# Lecture notes: a nanobody on the strand surface of TusB

The surface covered in these notes is mostly strand, with helical residues at one side and a few loop residues at the other. It is largely greasy and aromatic, with acidic residues at its margins. It belongs to TusB, a sulfurtransferase complex subunit from Pseudomonadota, and the sequence shown may be only one domain of it. TusB works with TusC and TusD in the sulfur relay that helps modify certain tRNAs.

Target sequence, TusB: MTLHILNTSPSDRTTFLSCRQALSDEDTLLLIEDGTYWALPLHRRELSHLSARVVVLAPDCQARGIGTDSLNEVDDAGFVALTVQHTRIVSWF

The binder is a nanobody, a single antibody domain that reaches its target mainly through three loops, CDR1, CDR2 and CDR3. Residues are numbered sequentially along each chain as shown, not by an antibody scheme.

Starting design, nanobody: QVQLVESGGGSVQAGGSLRLSCAASGNTSSIKVMGWFRQAPGKEREGVAALYVAGLFPYYADSVKGRFTVSLDNAKNTVYLQMNSLKPEDTALYYCAAYVRSGRLVWDEPGDWDYWGQGTQVTVSA

This is the structural model for those sequences.
């Protein structure tokens, strides 16, 4: 069970596609920093096709004016909990 | 280019504490993650702790959770590893590492990191 952390925006599709190829059904994708722009309505179809659970970091969405309706969101404590719940952590920059 | 210099190693009795420092210089604004690894004689280099610089989010190996804390002093470009409740099995050469690339990082995989320090020895006696 791997926690994947993506911090790059949709303008870097290569990094996203690499991350997507590495996801498995039991993994979690956490969007942070500019990666939270993937949560904009324009990009949500791309997220719906992922095999992993998708979660957004709420402070980072709030800082960017990104609405999180119908998304799984976590605060900083929830981020820490994710790192404890997964046996492996992979970051995508 | 980034240079990393570790300090703070030494000898201590079990139950004691040490604080390691890693001073970064050069193109430090490119650093995305700082990490600590260790290597005991006859063992492979293993991940100890890492700090995602932008959000200051730490990761820890299970063997050190609750005993070690990683932190950053931005003004000095220095990452610290506070090691409490030290055990003989913590004896190792401790390395600082930095990740600056775009792409995939598995935090506890040594081969994924870009820059390394020379290491500082920590010895914990029973």
């Amino acid at each position: 069970m791997t926690l994947h952390i993506l911090n790059t925006s949709p303008s870097d599709r290569t990094t996203f596609l690499s991350c997507r190829q590495a996801l498995s059904d039991e993994d979690t994708l956490l969007l942070i920093e500019d990666g939270t722009y993937w949560a904009l309505p324009l990009h949500r179809r791309e997220l719906s096709h992922l095999s992993a659970r998708v979660v957004v970091l709420a402070p980072d969405c709030q800082a960017r004016g990104i609405g999180t309706d119908s998304l799984n969101e976590v605060d900083d404590a929830g981020f820490v909990a994710l790192t404890v719940q997964h046996t492996r952590i992979v970051s995508w920059f | 280019q980034v240079q990393l210099v570790e300090s703070g190693g030494g000898s201590v009795q079990a139950g004691g504490s040490l604080r390691l420092s890693c001073a970064a210089s050069g193109n430090t604004s490119s650093i995305k993650v700082m990490g600590w690894f260790r290597q005991a004689p006859g063992k492979e280099r293993e991940g100890v702790a890492a700090l995602y610089v932008a959000g200051l989010f730490p990761y820890y190996a299970d063997s050190v959770k609750g005993r070690f804390t990683v932190s950053l002093d931005n003004a000095k470009n220095t990452v610290y590893l506070q090691m409490n409740s030290l055990k003989p099995e913590d004896t190792a050469l401790y390395y600082c590492a930095a990740y600056v690339r775009s792409g995939r990082l598995v935090w506890d995989e040594p081969g994924d990191w870009d820059y390394w320090g020379q290491g500082t020895q920590v010895t914990v006696s029973a």

Every structure and every binding outcome described here came from a structure prediction model; none was measured.

At the outset, the target's final strand, R88 to F93, lay under CDR3. The binder's G103 and L105 made backbone-to-backbone hydrogen bonds with the target's F93 and S91. In CDR2, the binder's Y52 reached N7, I32, E33 and F93, while F57 met L57, D76 and F79. In CDR1, K32 and V33 rested on F93. Each trial changed the running best, which was replaced only when a variant was predicted to bind better.

1. Trial 1 put K32->R + G103->H into the starting design. The variant's predicted affinity for the target decreased greatly, and the starting design remained the running best. Before the swaps, K32 in CDR1 lay against the target's F93, and G103 in CDR3 bonded to F93 through its backbone. Afterwards the model could not place the binder reliably. R32 kept the positive charge, so the new bulk at 103 may have been the greater problem, but the pair does not separate the two.

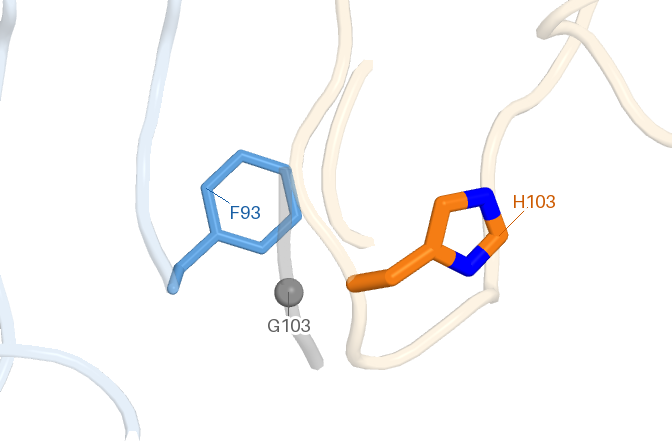
Close-up of G103->H beside the target's F93, with the old side chain gray, the new one orange and the target's residues blue. Each close-up shows one of several predicted models, with close polar atoms joined by dashes; the text counts only contacts that most of the models share.

2. Trial 2 made A54->M + Y59->A, both in CDR2. Computed for this pair: far weaker binding to the target, so the running best stood. A54 had only grazed the target's E33, whereas Y59 had covered I5, T83 and I89. With the swaps in place, no dependable pose emerged. Alanine is much smaller than tyrosine and has no ring, so lost apolar cover at 59 probably contributed. What M54 did on its own was left open.

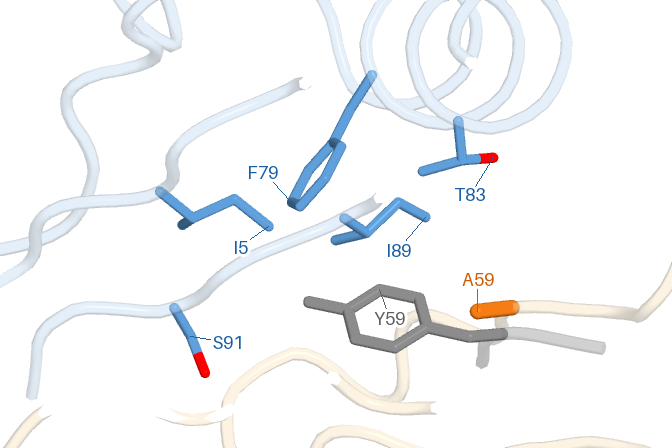
Close-up of Y59->A with the target's I5, F79, T83, I89 and S91.

3. Trial 3 combined G55->K in CDR2 with R104->M in CDR3. The variant was likely a far tighter binder than the running best, by the model's estimate, and it took over that place. G55 had made no lasting contact with the target; K55 lay against E33 and formed a salt bridge with D60. M104 kept R104's contacts with V90 and W92. Lysine's positive charge suits this acidic patch, and uncharged methionine plausibly suits apolar neighbors, though the gain cannot be divided between them.

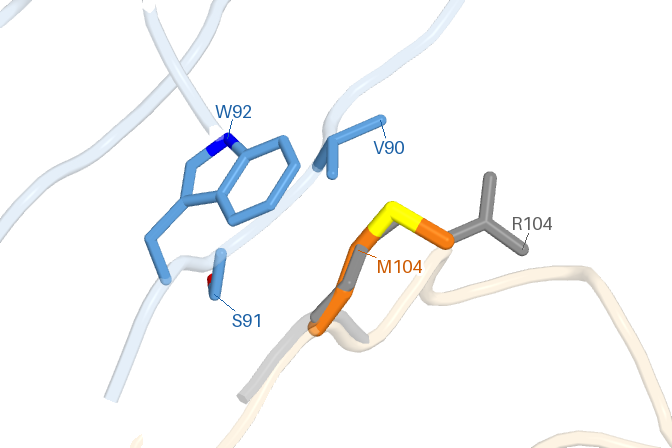
Close-up of R104->M with the target's V90, S91 and W92.

4. Trial 4 tested A54->S + L105->A. Predicted engagement of the target waned severely, and the running best was kept. S54 in CDR2 gained a hydrogen bond to the target's E33, while Y52 no longer lay against that residue. In CDR3, A105 kept both the backbone bond with S91 and some contact with F93. Alanine has less apolar surface than leucine, so poorer cover of F93 may have mattered, but this pair alone could not show which swap was responsible.

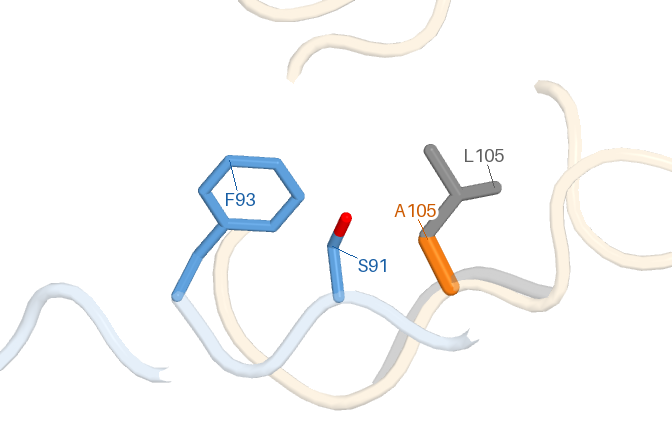
Close-up of L105->A with the target's S91 and F93.

5. Trial 5 paired L105->A with W113->Y, both in CDR3. Put simply, the swaps were predicted to make this binder stick to the target much less tightly, and they were dropped. A105 again kept the backbone bond with S91 and touched F93. Position 113 had no lasting target contact before or after. Elsewhere, the binder's W107 lost a backbone-to-backbone hydrogen bond with I89. The smaller side chain at 105 was again a plausible weakness, though W113->Y was not tested separately.

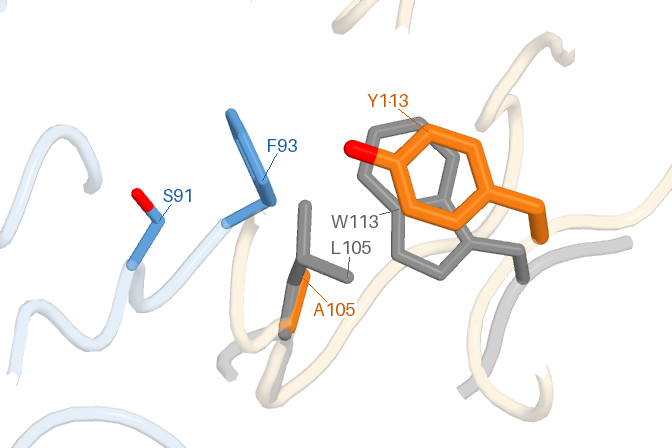
Close-up of L105->A + W113->Y with the target's S91 and F93.

6. Trial 6 made the single swap A54->S in CDR2. Against the running best, the modelled result was better, and the variant became the new reference. A54 had only brushed E33; S54 formed a hydrogen bond to it. Y52 stopped resting on E33 but kept its own hydrogen bond there. A small polar side chain suits an acidic neighbor, which probably explains the gain. The comparison also clarified trial 4: with S54 helpful by itself, adding A105 accounted for that pair's large predicted loss.

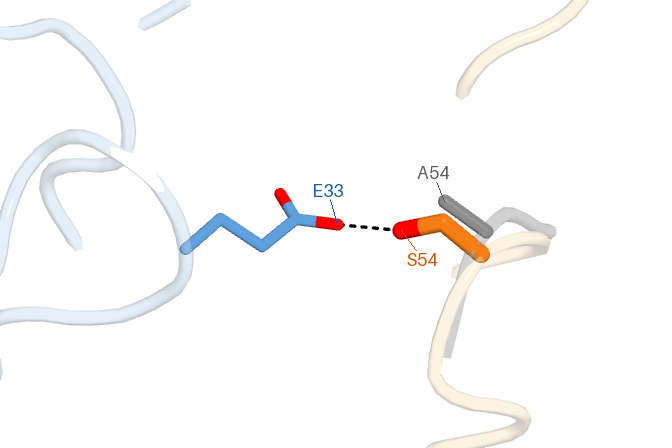
Close-up of A54->S with the target's E33.

7. Trial 7 introduced two acids into CDR3, S102->D + L105->E. The variant's predicted affinity for the target decreased greatly, leaving the running best in place. S102 had made only slight contact with F93, while L105 had rested on F93 and bonded to S91 through its backbone. The model found no trustworthy placement for the variant. A negative charge is a poor substitute for leucine beside an aromatic ring, so E105 was a likely contributor, with D102's share unresolved.

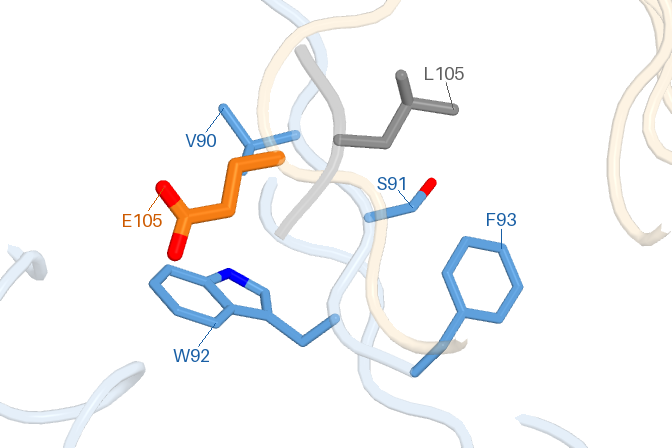
Close-up of L105->E, the variant laid onto the earlier design's pose, with the target's V90, S91, W92 and F93.

8. Trial 8 changed one CDR2 residue, Y52->K. Computed for this swap: far weaker binding to the target, and the running best was unchanged. Y52 had hydrogen-bonded to N7 and E33 while lying against I32 and F93. K52 gave no pose the model could trust. Lysine's charge might seem suited to E33, but it brings no aromatic ring to cover I32 and F93, and that loss probably outweighed any attraction.

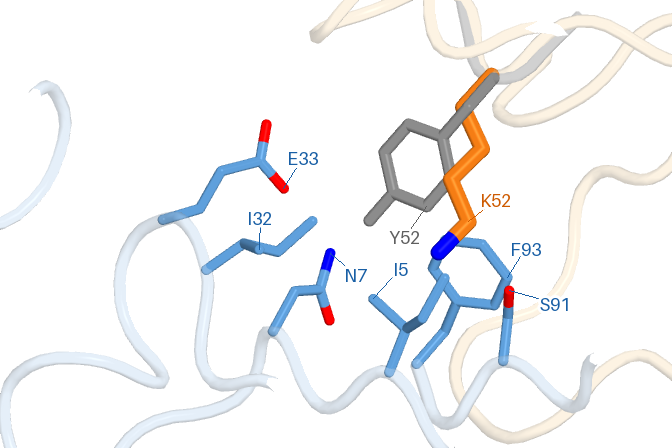
Close-up of Y52->K, the variant laid onto the earlier design's pose, with the target's I5, N7, I32, E33, S91 and F93.

9. Trial 9 joined Y52->S in CDR2 to G103->N in CDR3. The variant was likely a far looser binder than the running best, according to the model, and was not kept. Y52 had supplied hydrogen bonds to N7 and E33 and cover for I32 and F93; G103 had held F93 by its backbone. Neither arrangement survived in a reliable prediction. Serine retains a hydroxyl but has no ring, so lost aromatic cover was one likely cause. N103 also added bulk, and the two effects stayed mixed.

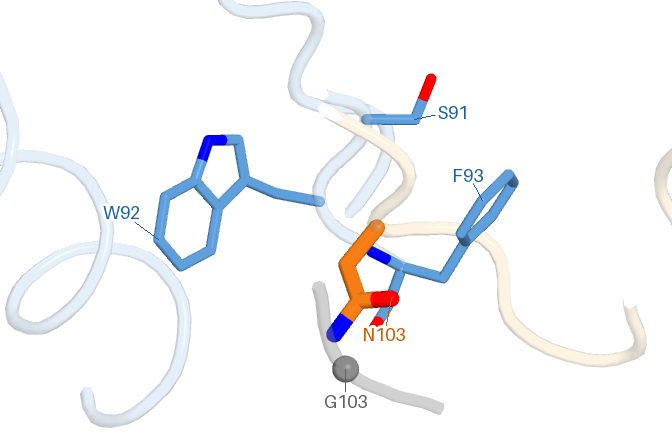
Close-up of G103->N, the variant laid onto the earlier design's pose, with the target's S91, W92 and F93.

10. Trial 10 tested Y52->F + R101->S. Predicted engagement of the target waned, a plain loss rather than a large one, and the running best was retained. F52 still lay against I32 and F93 but lost both of Y52's hydrogen bonds, to N7 and E33. In CDR3, position 101 only skimmed F93 before and after. Phenylalanine lacks tyrosine's hydroxyl, so the missing polar contacts probably explain much of the drop, although R101->S came along with them.

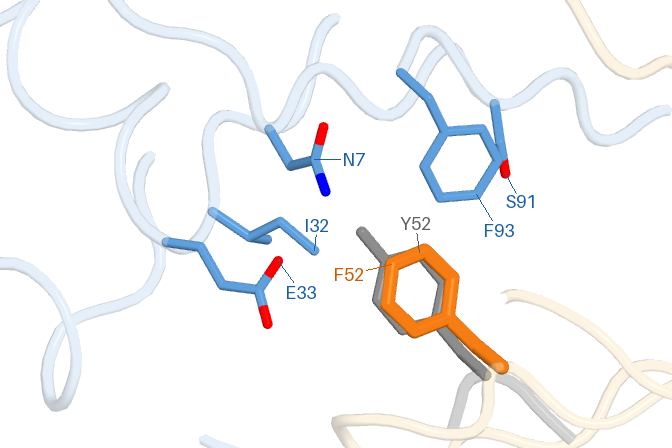
Close-up of Y52->F with the target's N7, I32, E33, S91 and F93.

11. Trial 11 brought together F57->W in CDR2 and L105->A in CDR3. Put simply, the pair was predicted to make this binder stick to the target much less tightly, so neither swap was adopted. The whole pose shifted. W57 had no lasting target contact, where F57 had met the target's L57 and F79. A105 left S91 and F93 for L47, and Y59 lost F79. The result fits the earlier harm from A105, but with the binder displaced it says little about tryptophan at 57.

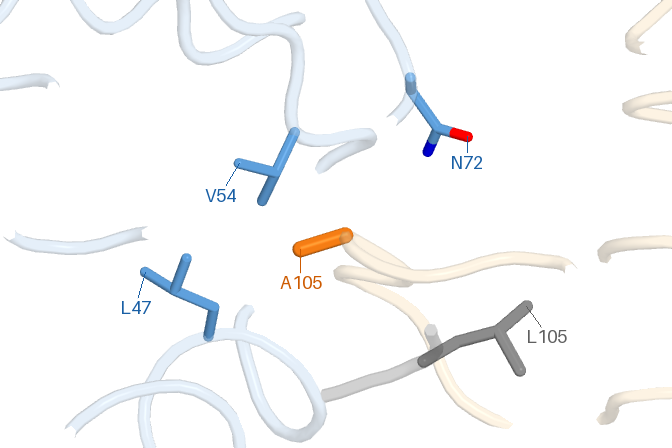
Close-up of L105->A, the old binder laid onto the new pose, with the target's L47, V54 and N72.

12. Trial 12 set Y52->K beside Y99->F. Against the running best, the modelled result was far worse, and the reference did not change. Y52 had made its polar contacts with N7 and E33 and its apolar ones with I32 and F93; Y99 in CDR3 had rested on F93. No reliable pose remained. Since K52 alone had already produced a large predicted loss in this same background, it was enough to account for the failure. The effect of F99 could not be read.

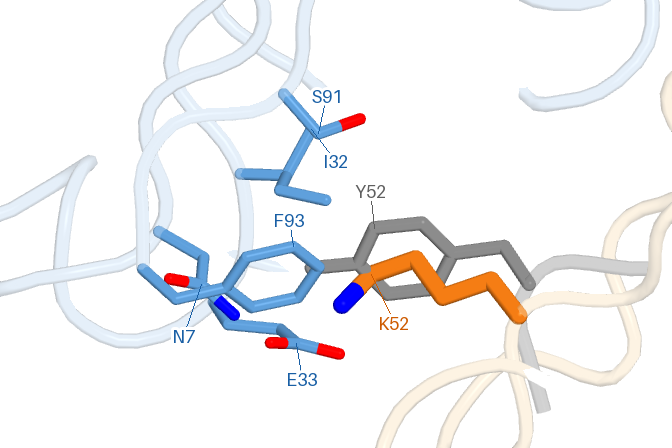
Close-up of Y52->K with the target's N7, I32, E33, S91 and F93.

13. Trial 13 made Y59->L + G103->W. The variant's predicted affinity for the target decreased greatly, and the running best held. L59 touched T83 and I89 but gave up Y59's contact with F79. W103 preserved the backbone bond with F93. Meanwhile, Y52 exchanged N7, I32 and E33 for S91. Leucine has no aromatic ring and tryptophan is far bulkier than glycine, so either swap may have disturbed the fit; the pair does not say which.

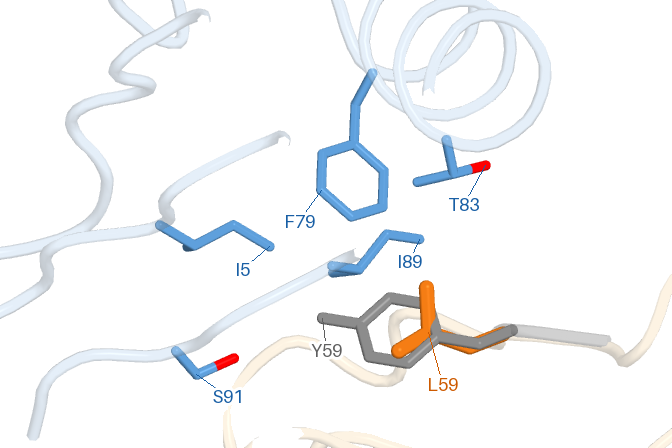
Close-up of Y59->L with the target's I5, F79, T83, I89 and S91.

14. Trial 14 replaced two aromatics, F57->L in CDR2 and Y99->S in CDR3. Computed for the pair: far weaker binding to the target, and the variant was set aside. F57 had lain against the target's L57 and F79, and Y99 against F93. The model reached no dependable placement after the swaps. Leucine is apolar but not aromatic, while serine is small and polar, so reduced cover was a reasonable suspect at both sites, without a way to weigh one against the other.

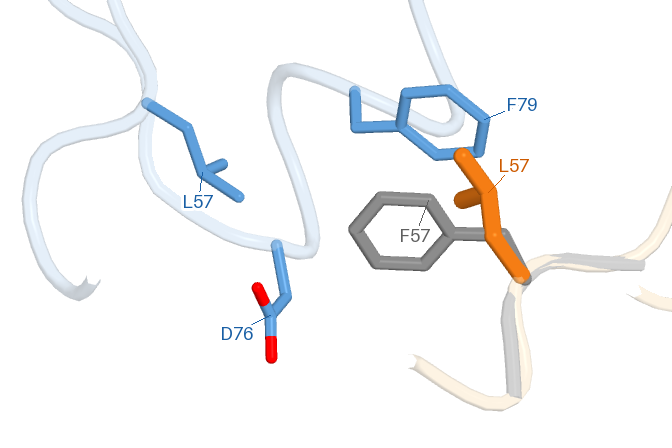
Close-up of F57->L, the variant laid onto the earlier design's pose, with the target's L57, D76 and F79.

15. Trial 15 tried Y52->W + G103->L. The variant was likely a far looser binder than the running best, in the model's view, and the latter stayed. Y52 had combined hydrogen bonds to N7 and E33 with cover for I32 and F93, and G103 had bonded to F93 through its backbone. No firm pose replaced these contacts. W52 remained aromatic but was larger and lacked tyrosine's hydroxyl; L103 added bulk where there had been none. Either could have contributed.

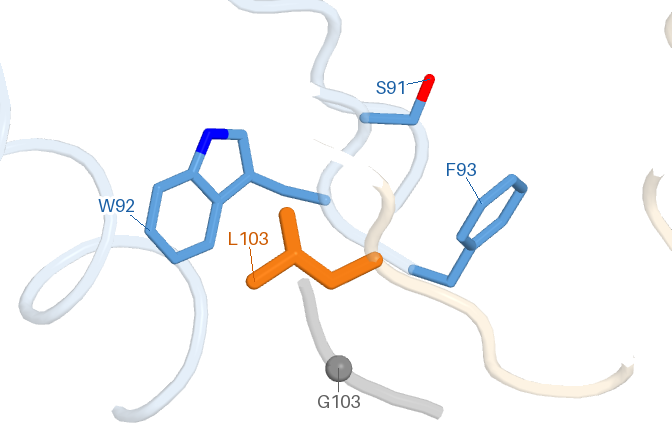
Close-up of G103->L, the variant laid onto the earlier design's pose, with the target's S91, W92 and F93.

16. Trial 16 altered neighbors in CDR3, S102->Y + G103->I. Predicted engagement of the target waned severely, and the running best went forward unchanged. S102 had only brushed F93, while G103 had held the same residue through a backbone hydrogen bond. The variant had no pose that could be relied on. Both replacements were much larger than the originals, so crowding near F93 was a plausible reason, shared between two swaps that were not separated.

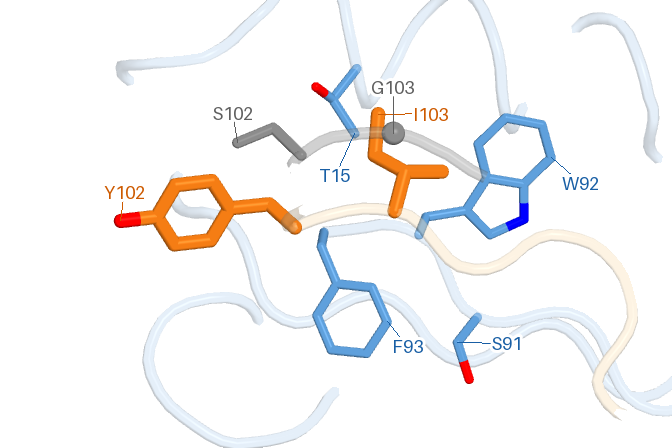
Close-up of S102->Y + G103->I, the variant laid onto the earlier design's pose, with the target's T15, S91, W92 and F93.

17. Trial 17 combined Y99->W with V106->T, again in CDR3. Put simply, the variant was predicted to stick to the target much less tightly, and the running best was kept. W99 still lay against F93, as Y99 had. T106 only skimmed R88, I89 and V90, where V106 had made firmer contact with R88 and V90. That weakening may have contributed, but the contacts do not fully explain so large a drop.

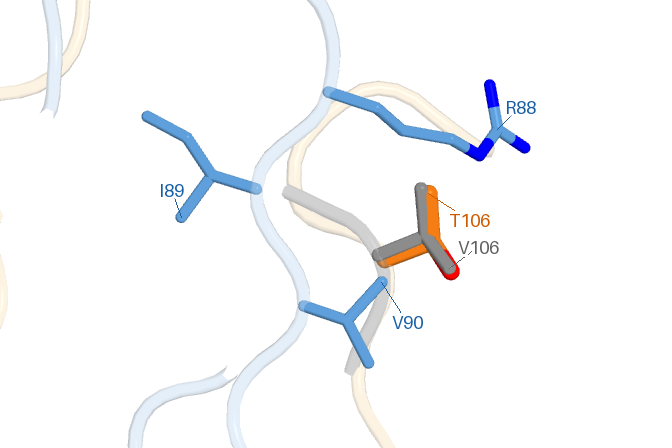
Close-up of V106->T with the target's R88, I89 and V90.

18. Trial 18 made F57->W + V106->T. Against the running best, the modelled result was better, and the variant replaced it. W57 kept the target's L57 and F79 and added I32. T106 formed a hydrogen bond to R88 while still touching R88 and V90; W107 lost its contact with I89. Tryptophan's larger aromatic surface and threonine's hydroxyl plausibly helped, though their shares were not separated. The result also showed that T106 could be tolerated, making W99 the stronger suspect in trial 17.

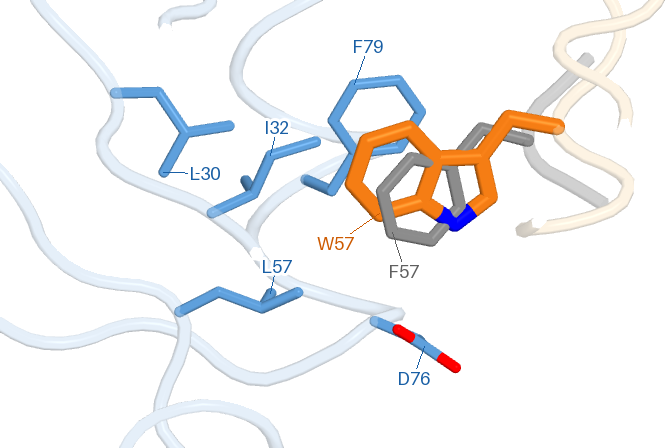
Close-up of F57->W with the target's L30, I32, L57, D76 and F79.

The overall best was therefore the trial 18 variant, which carried A54->S, G55->K, F57->W, R104->M and V106->T. It was predicted to bind far better than the starting design, with a confidently modelled interface.

Final design, nanobody: QVQLVESGGGSVQAGGSLRLSCAASGNTSSIKVMGWFRQAPGKEREGVAALYVSKLWPYYADSVKGRFTVSLDNAKNTVYLQMNSLKPEDTALYYCAAYVRSGMLTWDEPGDWDYWGQGTQVTVSA

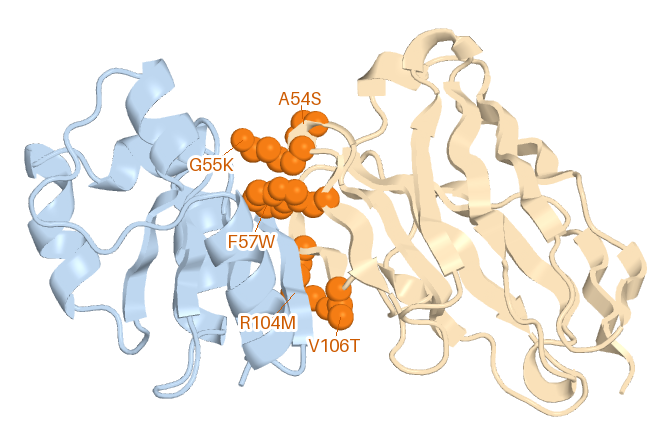
The whole final complex, with the target pale blue, the binder pale orange and the side chains that differ from the start shown as orange spheres.

What does this target want from a binder? The predictions favor a CDR3 that holds the final strand by its backbone and covers it with apolar side chains. Leucine at 105 has the clearest support: alanine was harmful when added beside S54, and every other trial that replaced L105 also failed. Glycine at 103 looks best left alone, since all five replacements came with large losses, though always beside another swap. Methionine at 104 and threonine at 106 each arrived in a successful pair, so their separate value remains uncertain.

In CDR2, the predictions favor tyrosine at 52, which offers both a ring for I32 and F93 and a hydroxyl for polar contact. Lysine failed there alone; phenylalanine, serine and tryptophan failed in pairs. Serine at 54 is supported by its own trial, and lysine at 55 suits the acidic E33 and D60, although it came with M104. A broad aromatic at 57 is favored with more caution, because tryptophan did well in one pair and poorly in another that contained A105. Tyrosine is the safer choice at 59 and 99, where every replacement tried accompanied a large loss, never in isolation.

What the predictions advise against is acid or lost bulk at 105, added side chains at 103, and the loss of either the ring or the hydroxyl at 52.